Engineer: The target is an HTH iclR-type domain-containing protein from Phenylobacterium.

Target sequence: MTPEPTEEPADIFFARLSGAFVLRTLANASEVFEGDMMLGIVFMAIGQATVSHVAAERHLSEFEAGVAPDDMRHPVSVLSIAGSLNIPRETARRYVSRLIDLGYCQRVHGRRVIIPGEVYQRPELVQALHLNKRDLLLLLAAYRRAGAPKDDAI

Starting binder: NKELDKLEKEGDALPKEYDRLEAEDTPKAWYEGLEVAQDLIKNNKKRIKLAEELIKKASGKEREKLIIKLAYYFELLIVSKNRADDADDDIED

Predicted starting complex, target first:
Amino acid sequence: MTPEPTEEPADIFFARLSGAFVLRTLANASEVFEGDMMLGIVFMAIGQATVSHVAAERHLSEFEAGVAPDDMRHPVSVLSIAGSLNIPRETARRYVSRLIDLGYCQRVHGRRVIIPGEVYQRPELVQALHLNKRDLLLLLAAYRRAGAPKDDAI
Amino acid sequence: NKELDKLEKEGDALPKEYDRLEAEDTPKAWYEGLEVAQDLIKNNKKRIKLAEELIKKASGKEREKLIIKLAYYFELLIVSKNRADDADDDIED
Repeated sequence: MTPEPTEEPADIFFARLSGAFVLRTLANASEVFEGDMMLGIVFMAIGQATVSHVAAERHLSEFEAGVAPDDMRHPVSVLSIAGSLNIPRETARRYVSRLIDLGYCQRVHGRRVIIPGEVYQRPELVQALHLNKRDLLLLLAAYRRAGAPKDDAI
Repeated sequence: NKELDKLEKEGDALPKEYDRLEAEDTPKAWYEGLEVAQDLIKNNKKRIKLAEELIKKASGKEREKLIIKLAYYFELLIVSKNRADDADDDIED
């Protein structure tokens, strides 16, 4: 084991590590969505936004229902997607409409949207999720090689 | 910390009320749901602020536990903001 530095690495070092992961995620998502990075971002925002407060109480990191627990997906409005991404509502509406046209999400209950569970089983999504997991594990390995103490992560 | 426990108890009761009102799906329930979502946002902001203050004083395993809670409170804040927007969308016919 190499000697530990007397101080933790600078914030910019960790920004570069997390930035690499973000950029790989966006590039992989772009390949799924016709090279359109914003379609990928909006798709992921819908997926994140459908998490219910009940699901959050159950610590989503430990899923018991297999591939995708459908009871954890709560239909969300285009307005909430726009808010979470800090983009205009009309911009979010256009991207959501394109995702519906491409078959990656659908309207339910009037103006609310969800991602159908079967979408996550399509080959292109299975591959993207696999690459995302791999890239996260690579990020964690790089973080540990930098010598950051586990109990002082902030 | 008794203050943080109180905030958690108060805040954790609100999501069930929101879900009941959302399922009722009447104009009156839309306005009541918005109010509940706004109360949850306020509670989550208080939990975040208190957790940040406690983390400054804590060390070791206690600090690690508080950091995990803080990350969770940020997730709850995002969800509560989404719920307020969802209720606003229902009202905006």

Analyst: All structures and binding effects here are computed predictions, not experimental findings.

Engineer: The first step changes binder aspartate 85 to leucine and aspartate 93 to asparagine. Asp85 rests against target Leu79 and Ser80, while Asp93 grazes target Arg111. What does this do to binding?

Analyst: It enhances predicted binding, making this the running best. Leu85 keeps the same neighbours, and Asn93 sits more firmly against target Arg111. Leucine probably suits the target's nonpolar Leu79 better than a charged group does, though either mutation could be responsible.

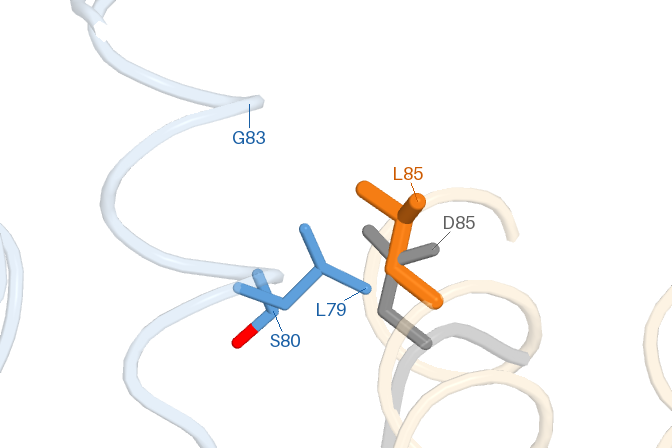
Binder aspartate 85 to leucine, with the old side chain gray, the new one orange, and target Leu79, Ser80 and Gly83 blue. Throughout, dashed lines are the polar contacts of just the one model drawn; the text goes by what most predictions agree on, which may be fewer bonds.

Engineer: Binder Glu22 bonds to target His74 and Arg112, Leu85 touches target Leu79 and Ser80, and Asp86 hydrogen-bonds to target Ser77 and Ser80. Does changing glutamate 22 to tyrosine, leucine 85 to phenylalanine and aspartate 86 to alanine improve binding?

Analyst: No, predicted binding is far worse, and the binder cannot be placed reliably. Removing two acids that make polar contacts is a plausible cause.

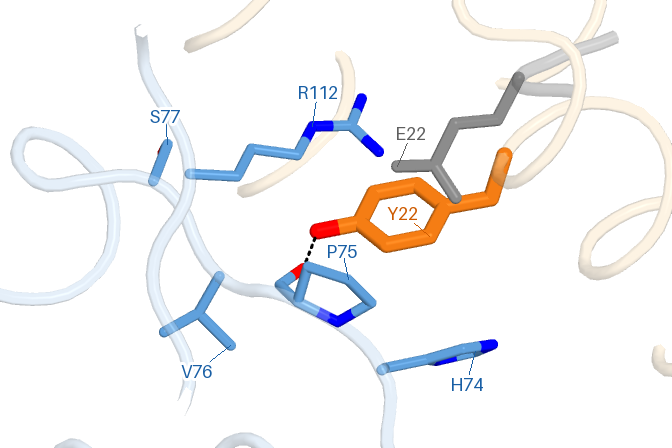
Binder glutamate 22 to tyrosine, near target His74, Ser77 and Arg112.

Engineer: Binder Arg63 hydrogen-bonds to the target's Asp151 backbone and Arg83 to its His74, while Asp89 forms a salt bridge with its Arg111. After arginine 63 to histidine, arginine 83 to asparagine and aspartate 89 to tyrosine, how well does it bind?

Analyst: Far less well than the running best, by prediction. No dependable arrangement emerges, and disrupting any of those polar links might be to blame.

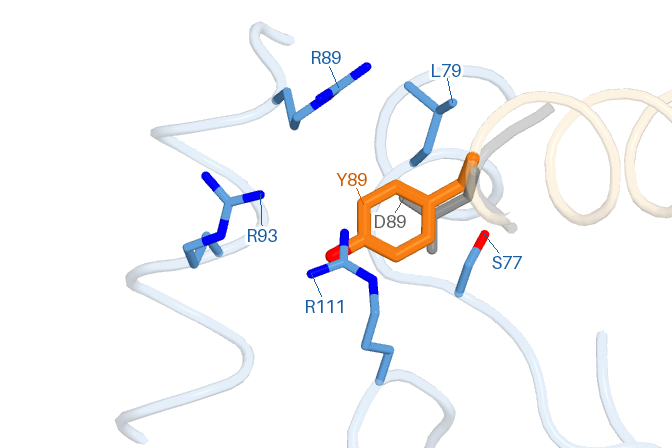
Binder aspartate 89 to tyrosine, overlaid on the earlier design's pose beside target Ser77, Leu79 and Arg111.

Engineer: Binder Tyr72 lies against target Ala56, and Asp88 just reaches target Leu79. Would tyrosine 72 to alanine with aspartate 88 to isoleucine be a step backward?

Analyst: No, it is a large predicted step forward and becomes the running best. Ala72 only brushes target Ala56, while Ile88 settles against target Leu79. Extra nonpolar contact there may explain the gain, but so may removing the bulky tyrosine.

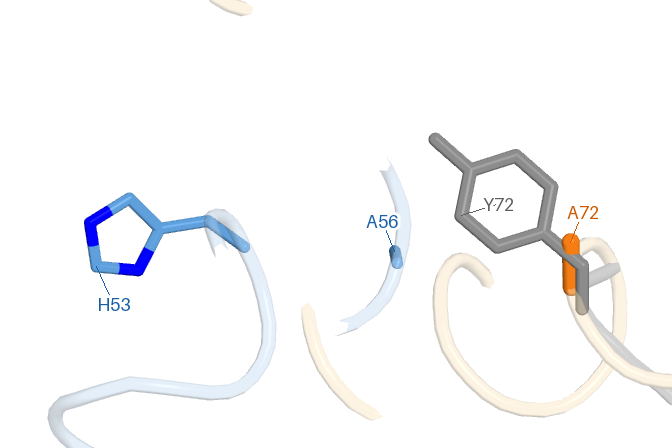
Binder tyrosine 72 to alanine, near target His53 and Ala56.

Engineer: Binder Val79 touches target Ser52 and His53; Asp12 and Ile78 have no lasting contacts. Is a variant with aspartate 12 to lysine, isoleucine 78 to glutamine and valine 79 to tyrosine worth pursuing?

Analyst: Yes, it is predicted to bind better, and all three carry forward. Tyr79 keeps valine's partners, while Lys12 and Gln78 skim target Glu57 and Ser84. Binder Pro15, Ala72 and Leu76 gain contacts with target His53, Leu60 and Glu57, respectively. The aromatic ring may cover His53 better, though its contribution isn't isolated.

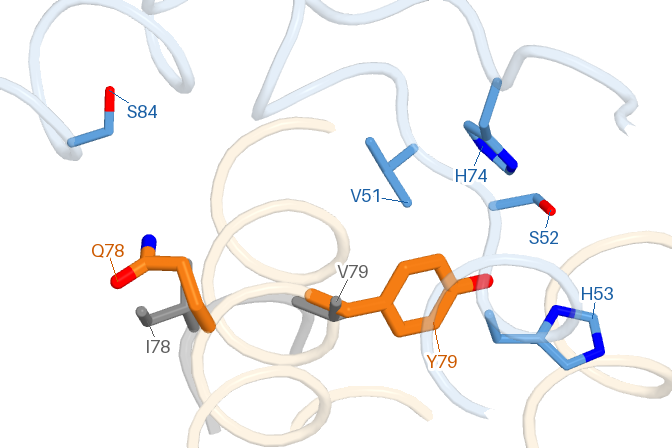
Binder valine 79 to tyrosine and isoleucine 78 to glutamine, with target Ser52, His53 and Ser84.

Engineer: Binder Asn82 meets target Ser80, including through a backbone hydrogen bond, and Leu85 touches target Leu79 and Ser80. What do asparagine 82 to isoleucine and leucine 85 to isoleucine do?

Analyst: They leave predicted binding about unchanged, so the running best stays. Ile82 contacts target Ala49 instead, and Ile85 keeps leucine's partners, suggesting that a similar nonpolar side chain serves there.

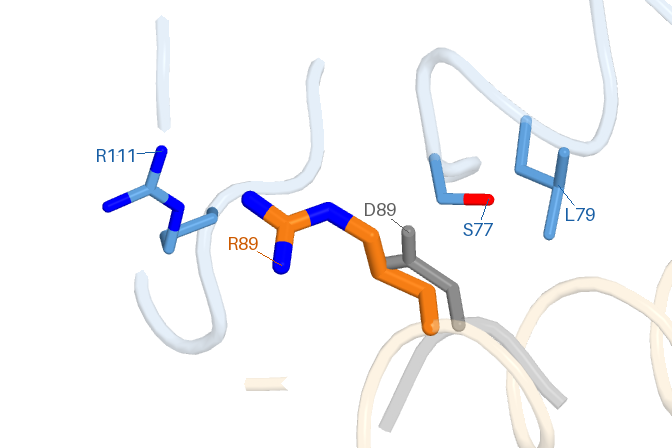
Binder aspartate 89 to arginine, near target Ser77, Leu79 and Arg111.

Engineer: One step comes before that isoleucine pair, from the same running best: proline 15 to asparagine with aspartate 89 to arginine. Binder Pro15 touches target His53, and Asp89 pairs with target Arg111. Does that improve binding?

Analyst: No, modelled binding is far worse, with no trustworthy placement. The reversed charge probably repels target Arg111, although the mutation at 15 may contribute.

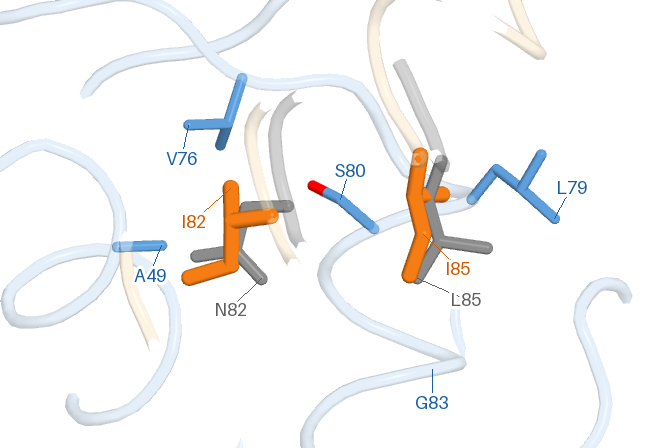
Binder leucine 85 to isoleucine and asparagine 82 to isoleucine, with target Ala49, Leu79 and Ser80.

Engineer: Binder Glu75 grazes target Ala56 and His59, and Glu92 forms a salt bridge with target Arg89. How well does it bind after glutamate 75 to serine and glutamate 92 to aspartate?

Analyst: It is expected to bind about as well as before, and neither is kept. Ser75 brushes target Ala56, and the shorter Asp92 loses the bridge, which therefore seems dispensable.

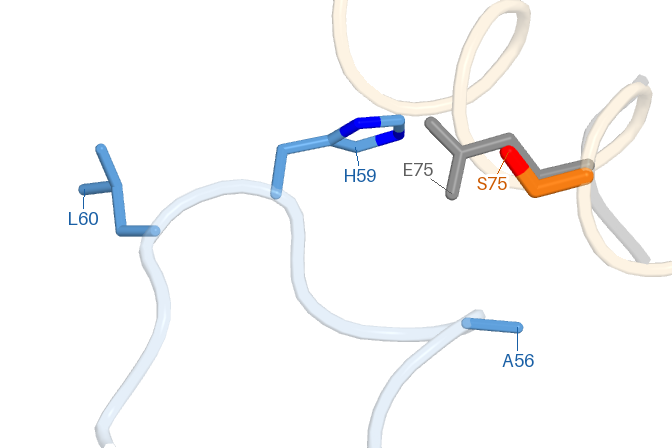
Binder glutamate 75 to serine, near target Ala56, His59 and Leu60.

Engineer: Binder Ala71 has no stable contact, while Leu85 rests on target Leu79 and Ser80. Would alanine 71 to methionine with leucine 85 to proline be a setback?

Analyst: Yes, predicted binding worsens. Met71 finds no partner and Pro85 keeps the same neighbours, but contacts shift elsewhere, with binder Pro15 leaving target His53. Proline probably disturbs the binder's third helix, which carries most of the interface.

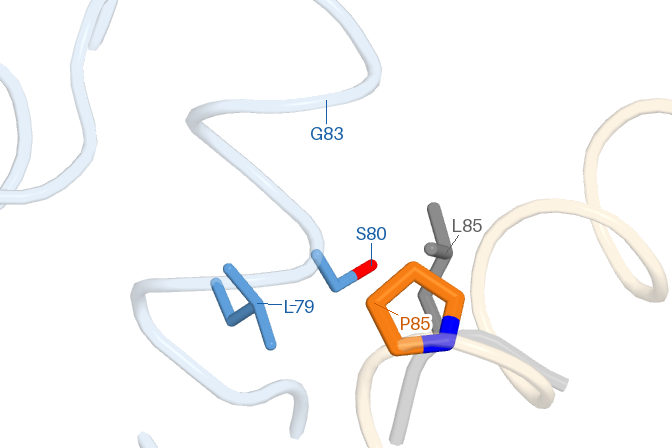
Binder leucine 85 to proline, beside target Leu79, Ser80 and Gly83.

Engineer: Binder Pro15 touches target His53, Ile68 has no regular partner, and Asp89 meets target Ser77, Leu79 and Arg111. Are proline 15 to tyrosine, isoleucine 68 to asparagine and aspartate 89 to glutamate worth pursuing together?

Analyst: Not for binding; the prediction is about unchanged. Tyr15 and Asn68 make no sustained contact. Glu89 trades the salt bridge for hydrogen bonds to target Ser77 and the Leu79 backbone, so either acid seems to fit.

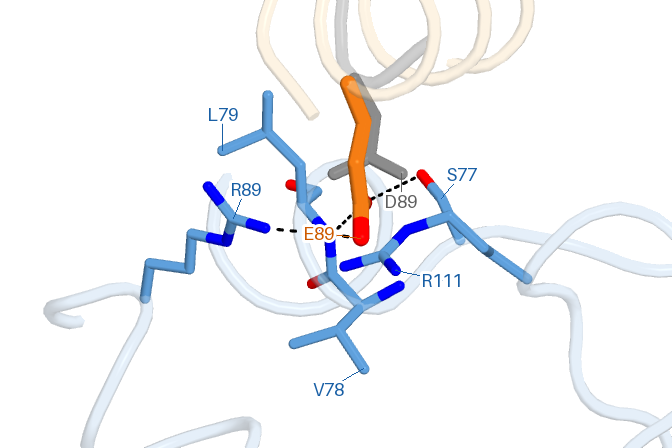
Binder aspartate 89 to glutamate, with target Ser77, Leu79 and Arg111.

Engineer: Binder Thr26 has no settled contact, Asn82 meets target Ser80, and Leu85 touches that serine and target Leu79. What do threonine 26 to aspartate, asparagine 82 to histidine and leucine 85 to tyrosine do?

Analyst: They leave computed binding much the same and aren't kept. Asp26 stays unengaged, His82 touches target Ala49 and hydrogen-bonds to target Ser80, and Tyr85 additionally reaches target Gly83. Binder Asp86 loses its hydrogen bond to that serine. Position 85 apparently has room for a ring.

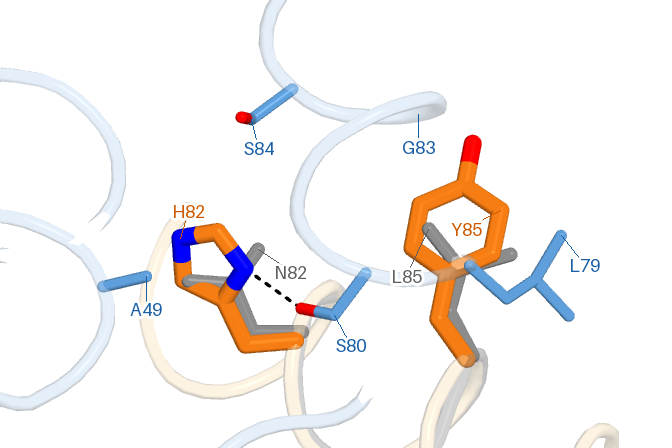
Binder leucine 85 to tyrosine and asparagine 82 to histidine, with target Ala49, Leu79, Ser80 and Gly83.

Engineer: Binder Asp25 lacks a steady partner, Tyr79 touches target Ser52 and His53, and Asp86 hydrogen-bonds to target Ser77 and Ser80 beside Arg112. Does changing aspartate 25 to arginine, tyrosine 79 to phenylalanine and aspartate 86 to asparagine improve binding?

Analyst: No, it makes predicted binding far worse. Arg25 approaches the like-charged target Arg112, Phe79 lies against target His53 and His74, and Asn86 holds target Ser77 but loses Ser80. That bond's loss is tolerated in the previous step, so less favorable charge around Arg112 seems a likelier cause.

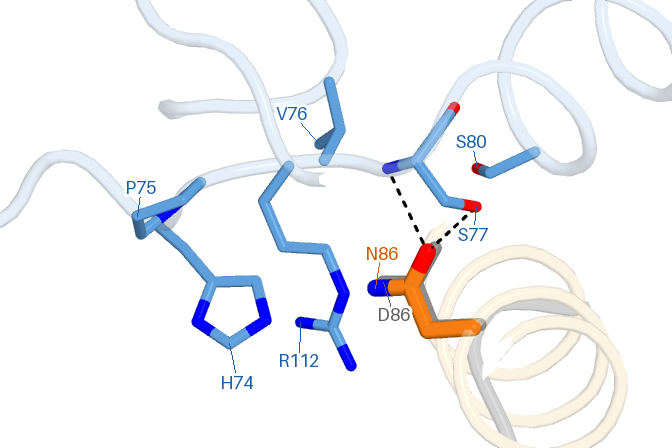
Binder aspartate 86 to asparagine, near target Ser77, Ser80 and Arg112.

Engineer: Binder Ala71 has no persistent contact, and Glu75 skims target Ala56 and His59. After alanine 71 to tyrosine and glutamate 75 to histidine, how well does it bind?

Analyst: The prediction roughly matches the running best, which stays. Tyr71 remains unengaged and His75 only grazes target Gln48, so both positions look peripheral.

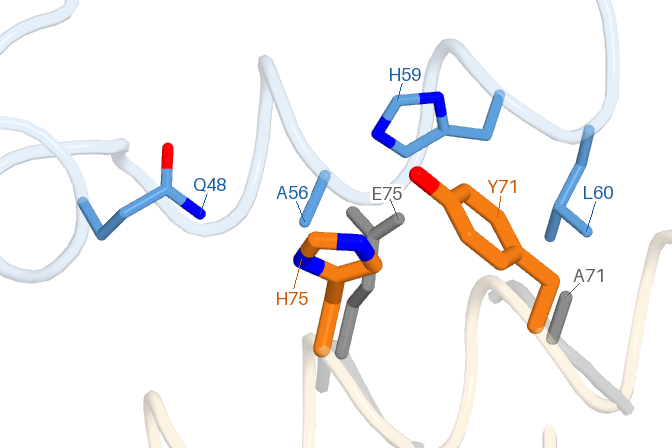
Binder glutamate 75 to histidine and alanine 71 to tyrosine, with target Gln48, Ala56, His59 and Leu60.

Engineer: Binder Ala72 touches target Leu60, and Arg83 lies against target His74 and hydrogen-bonds to it. Would alanine 72 to valine with arginine 83 to methionine be a step backward?

Analyst: Yes, modelled binding worsens. Val72 still touches target Leu60, but Met83 has no lasting contact. Losing the His74 link is the likely reason, though added bulk at 72 could matter.

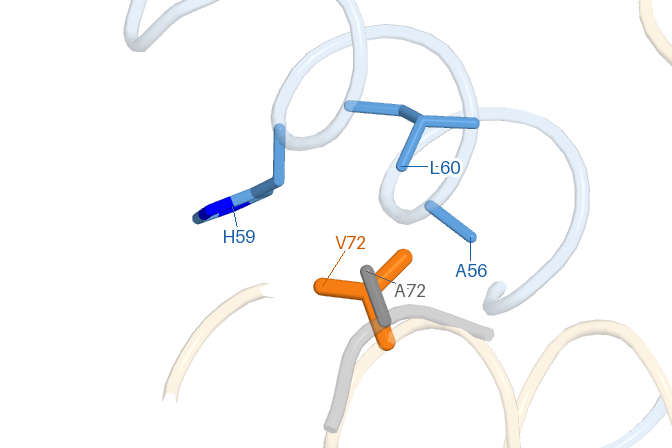
Binder alanine 72 to valine, near target Ala56, His59 and Leu60.

Engineer: Binder Pro15 and Tyr79 both touch target His53, and Asp89 pairs with target Arg111. Is a variant with proline 15 to valine, tyrosine 79 to valine and aspartate 89 to phenylalanine worth pursuing?

Analyst: No, it is predicted to bind far worse. Both valines retain the old contacts, and Phe89 touches target Ser77, Leu79 and Arg111 without a salt bridge. Binder Asn82 also leaves target Ser80. Losing the acid probably hurts, and losing the tyrosine may too.

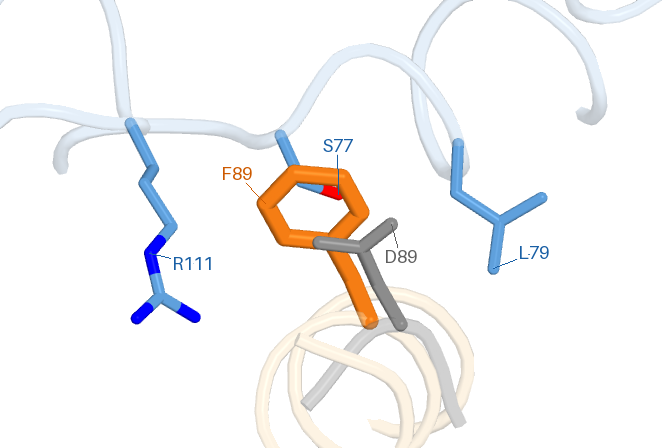
Binder aspartate 89 to phenylalanine, beside target Ser77, Leu79 and Arg111.

Engineer: Which design is best overall?

Analyst: The one from the fifth step, which also carries the first and fourth steps' mutations. It is predicted to bind far better than the start, with a confidently modelled interface.

Its sequence: NKELDKLEKEGKALPKEYDRLEAEDTPKAWYEGLEVAQDLIKNNKKRIKLAEELIKKASGKEREKLIIKLAAYFELLQYSKNRALDAIDDIEN

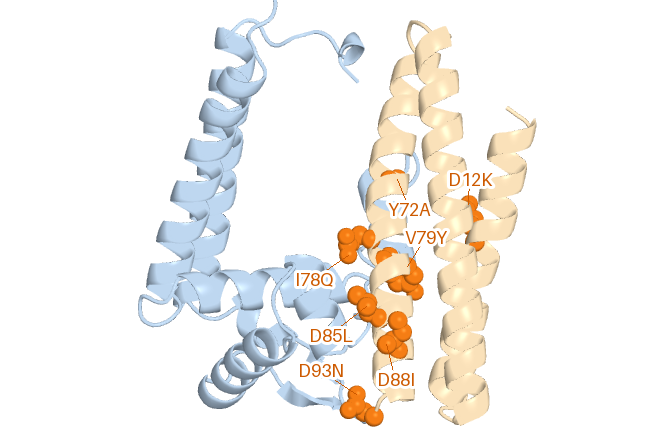
The whole complex, with the target pale blue, the binder pale orange and side chains that differ from the start as orange spheres.

Engineer: What does this target want from a binder?

Analyst: The predictions favor a helix combining nonpolar and acidic side chains, though every step bundles mutations, so individual roles are inferred. Binder Leu85 and Ile88 cover target Leu79, with isoleucine or tyrosine also tolerated at 85. Binder Asp86 and an acid at 89 face target Ser77 and its neighbouring Arg111 and Arg112. The favored design also has a small residue at 72, Tyr79 against target His53, and Glu22 and Arg83 hydrogen-bonding to target His74.

Binder positions 71, 75, 82 and 92 look permissive. The predictions argue against proline at 85, removing the acid at 86 or 89, giving up Arg83, or placing positive charge near target Arg111 and Arg112.